The target is a bacterial hydrolase of the HAD family, or possibly one domain of it. The site considered here combines helical surface with an adjoining loop, and the binder is a 121-residue nanobody.

Target sequence: MKKLLIALDYDGTYTEDTKLWDAFIALATRAGHRVICCMMRYEDTEGDEVKDLLRGKVERIFFAGRKNKIEALGTHEIFPDIWIDDAPHWIFDDAI

Starting nanobody: QVQLVESGGGLVQAGGSLRLSCAASGFTGEILIVYWYRQAPGKEREWVAAIFLLTDGTRYADSVKGRFTISRDNAKNTVYLQMNSLKPEDTAVYYCNVQAVDDDDILYDYWGQGTQVTVSA

Predicted starting complex, target first:
Amino acid sequence: MKKLLIALDYDGTYTEDTKLWDAFIALATRAGHRVICCMMRYEDTEGDEVKDLLRGKVERIFFAGRKNKIEALGTHEIFPDIWIDDAPHWIFDDAI
Amino acid sequence: QVQLVESGGGLVQAGGSLRLSCAASGFTGEILIVYWYRQAPGKEREWVAAIFLLTDGTRYADSVKGRFTISRDNAKNTVYLQMNSLKPEDTAVYYCNVQAVDDDDILYDYWGQGTQVTVSA
Repeated sequence: MKKLLIALDYDGTYTEDTKLWDAFIALATRAGHRVICCMMRYEDTEGDEVKDLLRGKVERIFFAGRKNKIEALGTHEIFPDIWIDDAPHWIFDDAI
Repeated sequence: QVQLVESGGGLVQAGGSLRLSCAASGFTGEILIVYWYRQAPGKEREWVAAIFLLTDGTRYADSVKGRFTISRDNAKNTVYLQMNSLKPEDTAVYYCNVQAVDDDDILYDYWGQGTQVTVSA
């Protein structure tokens, strides 16, 4: 069975039903998949809440800032198989 | 039958400590996440703490961080909430909430009956 790398969005996705997404993360991890969180937030001014909430739940937390998520993750040589995101245009487009 | 039994509640003076237990039995599959919630009279139920059993990752609400510790005992299939430096504001019914899968990997959400914690000034 293929092991998937899953990129989960925070704002507008995880934040809308944390119990649902906690269960998803646990099930995916139990099945041998990897779950990371990737969001448009800046780490230094907006990251503390996310780190406190997601520590120990996901493999890694990435803050893309205004850079599109594919490029932001690509600089770390990370290429998700699956994206879960309420605003998918930020996967491909920079925010101003 | 799946059963969740909370225990360890009671009356305690401010500054005191209590340890709550959530004992789980009758599960055919695997427990994935255990939460503690609390509900004070006239207030909405609020999240207190969580433990991810695959990673032992723990998380706490800001109001209890540094005072409460969630832990588990795999041998007894029990999760604990150690509550130190208790305040009158911690007075509530405390509930454990378990997310678990069965043999067919169907996710279920189970709630305990709750245990009363009362912290006197």

All structures and effects on binding are computed, and none has been tested by experiment. Numbering runs sequentially along each chain, without an antibody numbering scheme. Every substitution is in the nanobody, whose binding loops are CDR1, CDR2 and CDR3. Each candidate is built on and compared with the current lead, the best design so far. At first this is the starting nanobody, which cannot be placed reliably on the target.

## Candidate 1

Problem: Leu32, in CDR1, has no established contacts. Is Leu32Val predicted to hold the target more firmly than the current lead does?

Solution: No, less firmly, so it is dropped. Valine shortens the hydrophobic side chain, but the binding position remains uncertain and no contact explains the decline.

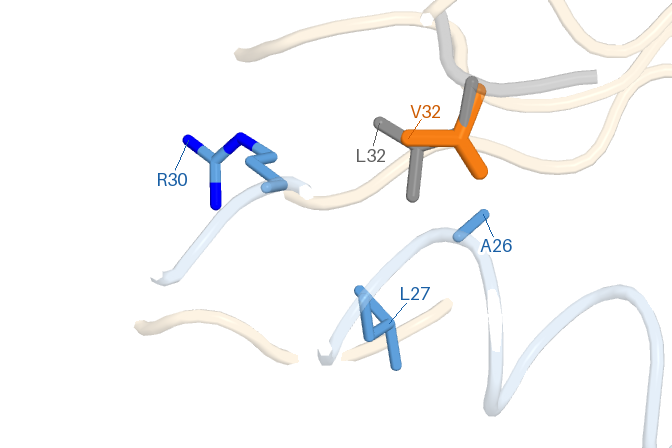
Leu32Val with target Ala26, Leu27 and Arg30, the old side chain in gray, the new one in orange and target residues in blue. The close-ups each come from a single predicted structure, whose polar contacts are dashed; a bond that most other predictions lack is treated as absent in the text.

## Candidate 2

Problem: Leu54, in CDR2, has no known partner. Tell me plainly whether Leu54Arg is expected to help or harm binding.

Solution: It is expected to harm, and is set aside. A hydrophobic side chain becomes long and positively charged, though what it meets cannot be determined.

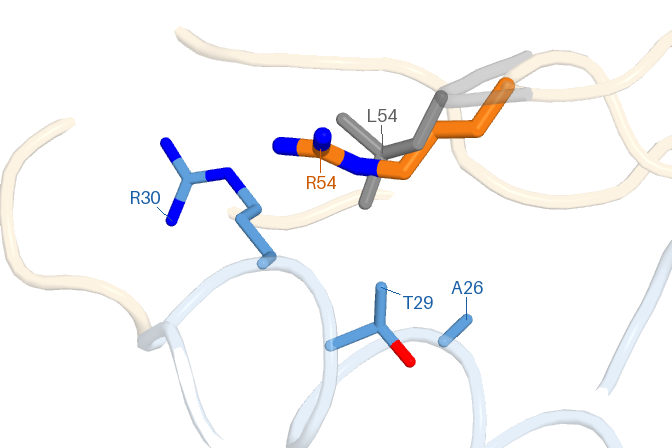
Leu54Arg with target Ala26, Thr29 and Arg30.

## Candidate 3

Problem: Leu32 in CDR1 and Asn97 and Asp105 in CDR3 lack assigned contacts. Does modeled binding get worse or better with Leu32Thr + Asn97Thr + Asp105Ser?

Solution: Worse, most likely, and the lead stands. All three positions become small and hydroxyl-bearing, the complex stays unresolved, and no single substitution can be blamed.

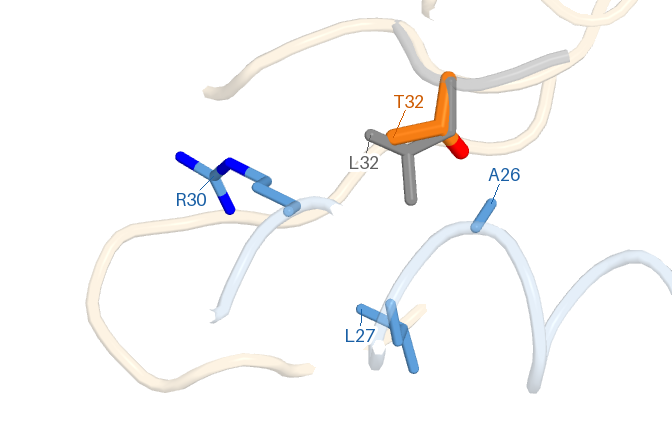
Leu32Thr with target Ala26, Leu27 and Arg30.

## Candidate 4

Problem: No partners can be named for Leu32 and Ile33 in CDR1 or Phe52 in CDR2. Is Leu32His + Ile33Val + Phe52Trp predicted to enhance affinity, reduce it or leave it alone?

Solution: The prediction is affinity-reducing, so none is kept. The separate effects of a polar ring, a shorter branch and a larger aromatic cannot be untangled.

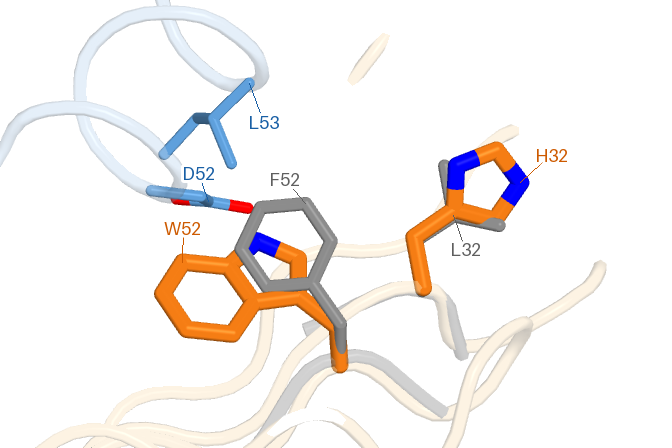
Phe52Trp and Leu32His with target Asp52 and Leu53, the old binder laid onto the new pose.

## Candidate 5

Problem: What Asp105 in CDR3 touches is unknown. How does computed binding shift, if at all, with Asp105Pro?

Solution: It shifts downward, and aspartate stays. Proline removes a negative charge and restricts the backbone. Either could matter, but no dependable structure distinguishes them.

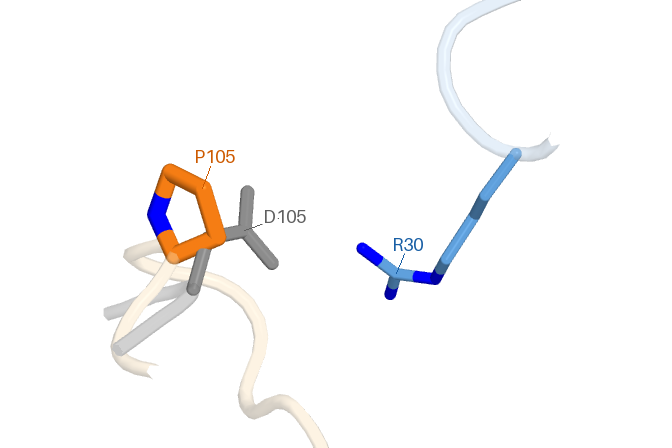
Asp105Pro with target Arg30.

## Candidate 6

Problem: Phe52 in CDR2 has no defined contacts. I'm curious whether Phe52Asn leaves the target more firmly bound in the model.

Solution: No, modeled binding is less firm, and phenylalanine remains. Losing a broad aromatic surface to a small amide may be the cost, although the placement is too uncertain to confirm it.

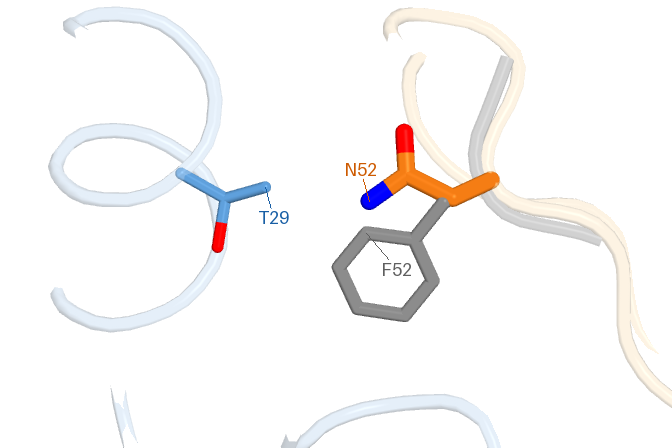
Phe52Asn with target Thr29, the old binder laid onto the new pose.

## Candidate 7

Problem: Ile33 in CDR1 has no identified neighbors on the target. Does Ile33Val help or harm predicted binding?

Solution: It harms the prediction and is discarded. Valine keeps the branching and loses just one carbon, but there are no trustworthy contacts to show why that matters.

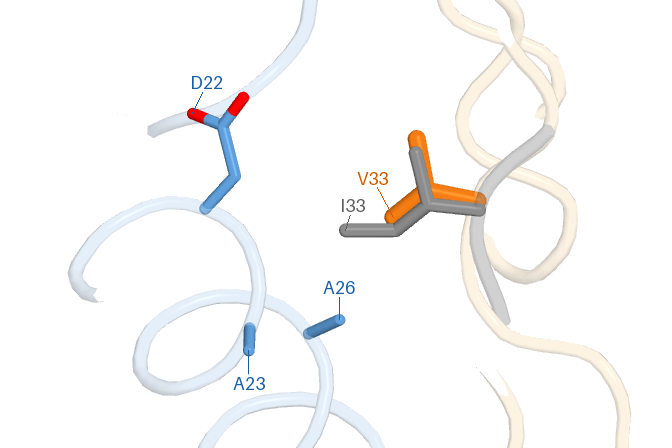
Ile33Val with target Asp22, Ala23 and Ala26.

## Candidate 8

Problem: Glu30 in CDR1, Gly57 in CDR2 and Asn97 in CDR3 have no settled partners. Can you tell me whether expected binding gets worse or better with Glu30Phe + Gly57His + Asn97Gln?

Solution: Most likely worse, so the starting nanobody still leads. The candidate loses an acid, replaces a flexible glycine and lengthens an amide. It finds no convincing position, leaving the cause open.

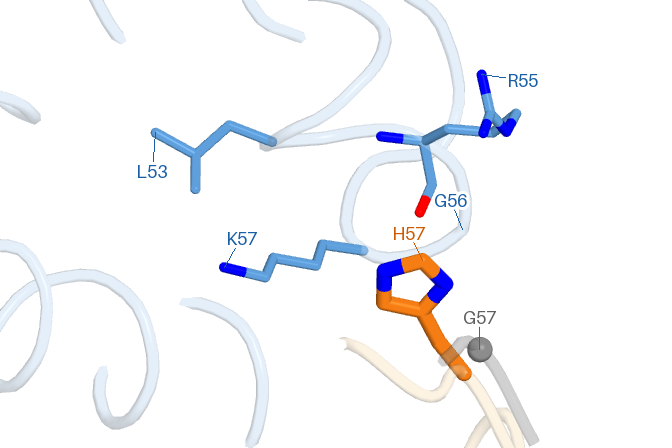
Gly57His with target Leu53, Arg55, Gly56 and Lys57.

## Candidate 9

Problem: Leu107 in CDR3 has no established contacts. Categorize Leu107Phe by its predicted effect on affinity.

Solution: It is predicted to be affinity-enhancing and becomes the current lead. The nanobody now has a credible position, with Phe107 against target Ala23. Alanine's tiny side chain leaves room on the helix, and a broad ring may help anchor CDR3 by covering it.

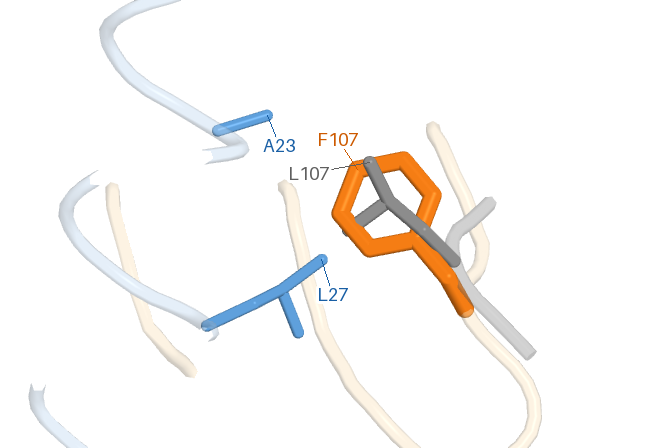
Leu107Phe with target Ala23 and Leu27.

## Candidate 10

Problem: In CDR1, Ile33 rests against target Asp22 and Ala26, and Tyr35 hydrogen-bonds to that same Asp22. Asn97 in CDR3 hydrogen-bonds to target Lys19. How does modeled binding shift with Ile33Arg + Tyr35Arg + Asn97Arg?

Solution: It shifts sharply downward, and the lead is unchanged. The reliable placement is lost. Arginine might seem suited to target Asp22, but three long, positive side chains probably crowd this patch and repel each other and target Lys19. Their individual shares are unknown.

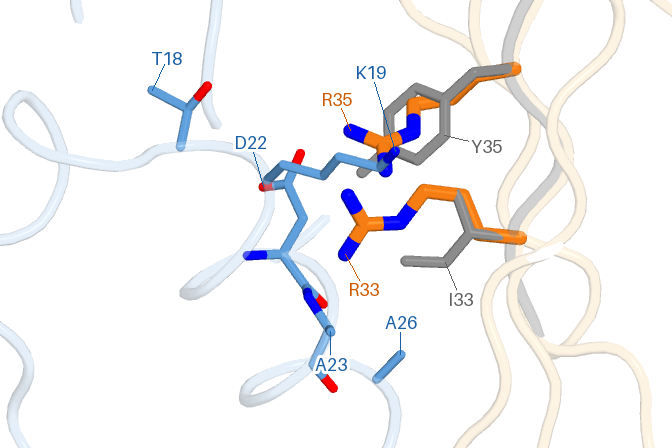
Ile33Arg and Tyr35Arg with target Lys19, Asp22 and Ala26, the variant laid onto the earlier design's pose.

## Candidate 11

Problem: Leu32 in CDR1 lies against target Ala26 and Leu27, Gly57 in CDR2 grazes target Gly56, and Asp109 in CDR3 forms a salt bridge with target Lys19. Is Leu32His + Gly57Val + Asp109Ser expected to grip more firmly than the current lead?

Solution: No, the expected grip is far weaker, and the candidate is rejected. It no longer settles on the target. Poorer hydrophobic fit, added bulk at the glycine and the lost charge pair could each contribute.

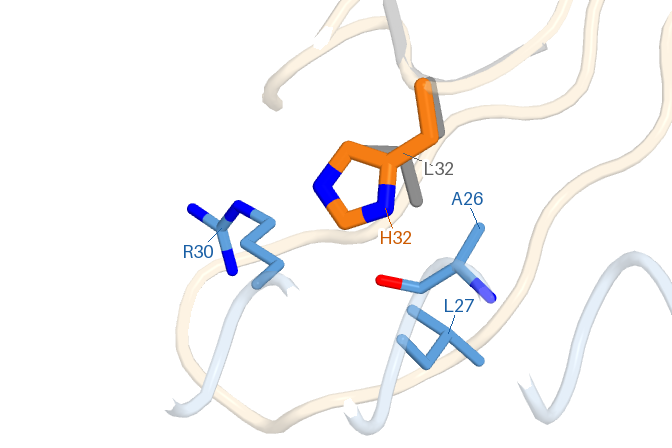
Leu32His with target Ala26, Leu27 and Arg30, the variant laid onto the earlier design's pose.

## Candidate 12

Problem: Leu32 in CDR1 touches target Ala26 and Leu27. Tell me whether Leu32Ile helps or harms computed binding.

Solution: It harms computed binding severely, so leucine stays. The binding position becomes uncertain again. Isoleucine matches leucine in size and is similarly hydrophobic, but branches nearer the backbone. This suggests that shape matters here, either for meeting the helix or for arranging CDR1.

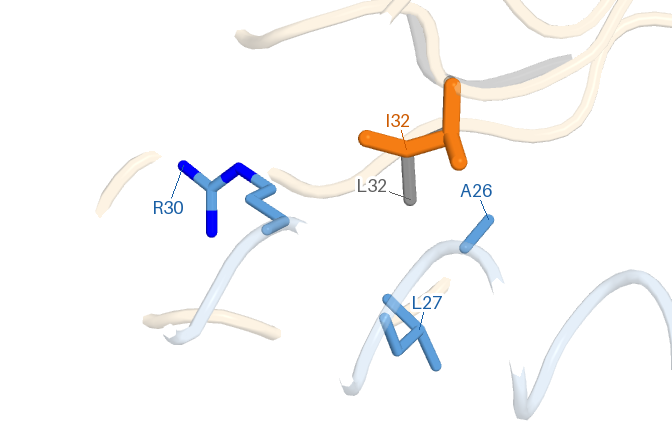
Leu32Ile with target Ala26, Leu27 and Arg30.

## Candidate 13

Problem: With Phe107 present, Leu32 in CDR1 still meets target Ala26 and Leu27. Does predicted binding get worse or better with Leu32Val in this setting?

Solution: Much worse, most likely, and it is not kept. No dependable complex emerges. Valine shares isoleucine's early branch and is shorter too. Together with the declines in candidates carrying threonine or histidine here, which also have other substitutions, this points to a preference for leucine's shape.

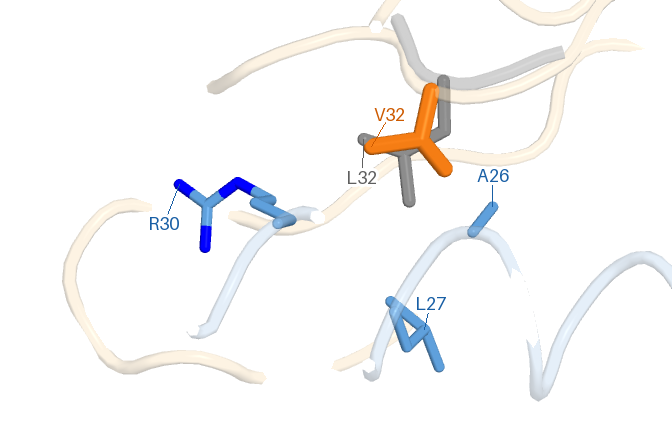
Leu32Val with target Ala26, Leu27 and Arg30.

## Candidate 14

Problem: Asp105 in CDR3 forms a salt bridge with target Arg30. Is Asp105Glu affinity-enhancing, affinity-reducing or affinity-neutral in the model?

Solution: It is roughly affinity-neutral in the model, so the lead keeps aspartate. Glu105 makes the same salt bridge. The long, flexible target arginine can probably accommodate an acid of either length.

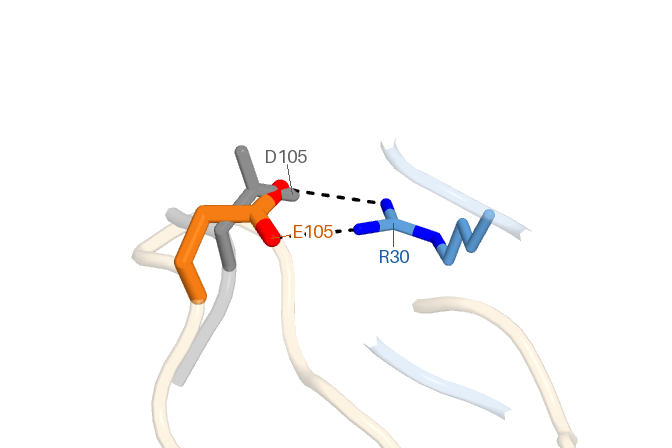
Asp105Glu with target Arg30.

## Candidate 15

Problem: Arg59 in CDR2 presses against target Asp52 and Leu53 and hydrogen-bonds to their backbone, with its positive charge close to target Arg55. Could you tell me how expected binding shifts with Arg59Gln?

Solution: It shifts strongly upward, and Arg59Gln joins Leu107Phe in the current lead. Gln59 lies against target Leu53 and Lys57 and hydrogen-bonds to the backbone of target Arg55. The nanobody's framework Trp47 also gains contact with target Leu53. A neutral amide likely relieves the repulsion while still offering a hydrogen bond to this positively charged loop.

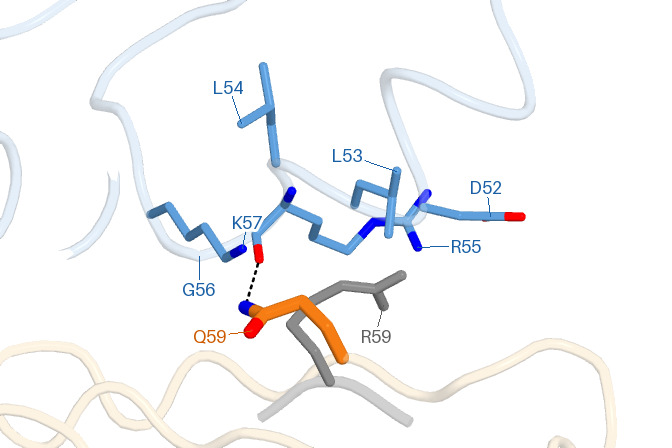
Arg59Gln with target Asp52, Leu53, Arg55 and Lys57.

## Candidate 16

Problem: Thr58 in CDR2 only brushes target Arg55. Does Thr58Ala leave the target more firmly bound, by prediction, than the current lead does?

Solution: No, it is predicted to bind about as firmly, and threonine is retained. Ala58 makes the same glancing contact, so threonine's hydroxyl and extra methyl seem to add little.

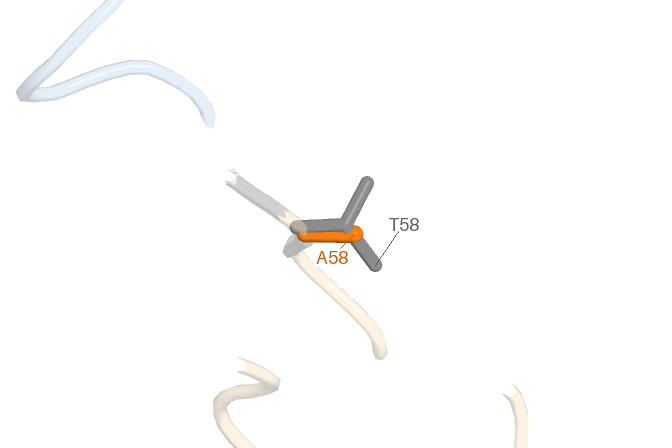
Thr58Ala, with no target residue close enough to be drawn.

## Candidate 17

Problem: Gln99 in CDR3 leans against target Lys19. Is Gln99Phe expected to help or harm binding?

Solution: Neither, really, in the model, and it is not carried forward. Phe99 contacts target Ala23 and Leu27 instead, and the nanobody's Leu32 gains contact with target Arg30. However, its Phe107 loses target Ala23. The two rings appear to compete for one patch, so gains and losses may cancel.

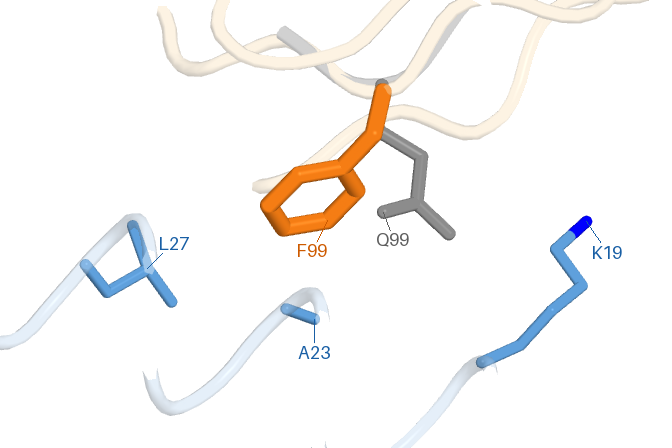
Gln99Phe with target Lys19, Ala23 and Leu27.

## Candidate 18

Problem: Phe52 in CDR2 touches target Asp22 and Lys57. In CDR3, Gln99 meets target Lys19, and Phe107 covers target Ala23 and Leu27. Does computed binding get worse or better with Phe52Trp + Gln99Tyr + Phe107Leu?

Solution: Better, most likely, and this becomes the current lead. Trp52 keeps phenylalanine's partners and extends to target Ile25 and Ala26. Tyr99 lies against target Lys19 and Ala23 and hydrogen-bonds to the Lys19 backbone, while the restored Leu107 touches target Leu27. Elsewhere, the nanobody's Leu32 trades target Leu27 for Arg30, and its Leu54 loses target Thr29.

Tryptophan may fill the space between helix and loop more fully, and tyrosine may take over covering target Ala23, making a ring at position 107 unnecessary. No substitution can take the credit alone. Phe52Trp also appears in candidate 4, which fares worse with different companions.

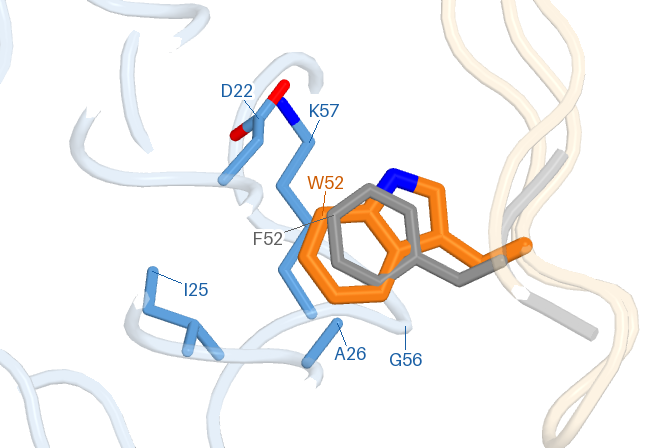
Phe52Trp with target Asp22, Ile25, Ala26 and Lys57.

## The resulting design

Candidate 18 is the best overall, with a confidently modeled interface and far better predicted binding than the start. It carries Phe52Trp + Arg59Gln + Gln99Tyr, with position 107 back to leucine.

Final nanobody: QVQLVESGGGLVQAGGSLRLSCAASGFTGEILIVYWYRQAPGKEREWVAAIWLLTDGTQYADSVKGRFTISRDNAKNTVYLQMNSLKPEDTAVYYCNVYAVDDDDILYDYWGQGTQVTVSA

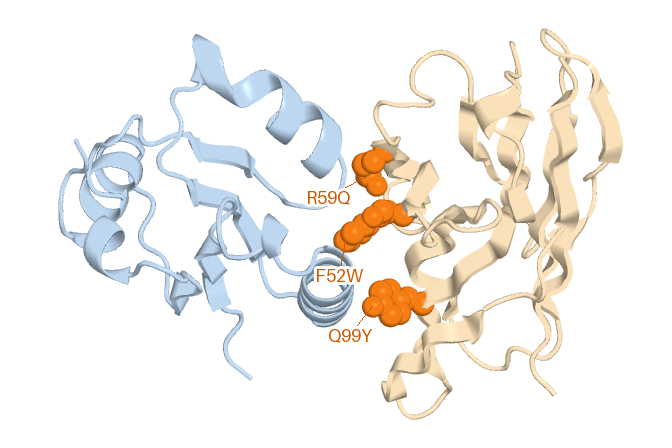
The whole final complex, with the target in pale blue, the binder in pale orange and side chains that differ from the start as orange spheres.

## What this target wants

The predictions favor hydrophobic cover along the target helix from Lys19 to Arg30. The nanobody's Leu32 and Ile33 meet target Ala26, its Leu107 meets target Leu27, and its Val101 lies against target Arg30. Aromatic side chains complete the cover, with Trp52 spanning helix and loop and Tyr99 over target Ala23, where one ring appears to be enough.

The target's charges are met by complementary partners. Nanobody Glu30 and Asp105 pair with target Arg30, Asp109 with target Lys19, and framework Lys65 with target Asp52. Nanobody Tyr35 and Asn97 hydrogen-bond to target Asp22 and Lys19, respectively. Many of these roles rest on modeled contacts alone, without an isolated substitution to test them.

At the target's Arg55 to Lys57 loop, the predictions favor neutral polar groups that bond to backbone, as nanobody Gln59 and Thr55 do, with framework Trp47 against nearby target Leu53. Nanobody position 105 accepts either acid, and position 58 tolerates alanine.

The predictions argue against arginine at nanobody position 59, clustered arginines at 33, 35 and 97, asparagine at 52 and proline at 105. They also disfavor seemingly mild substitutions in CDR1, namely isoleucine or valine at 32 and valine at 33.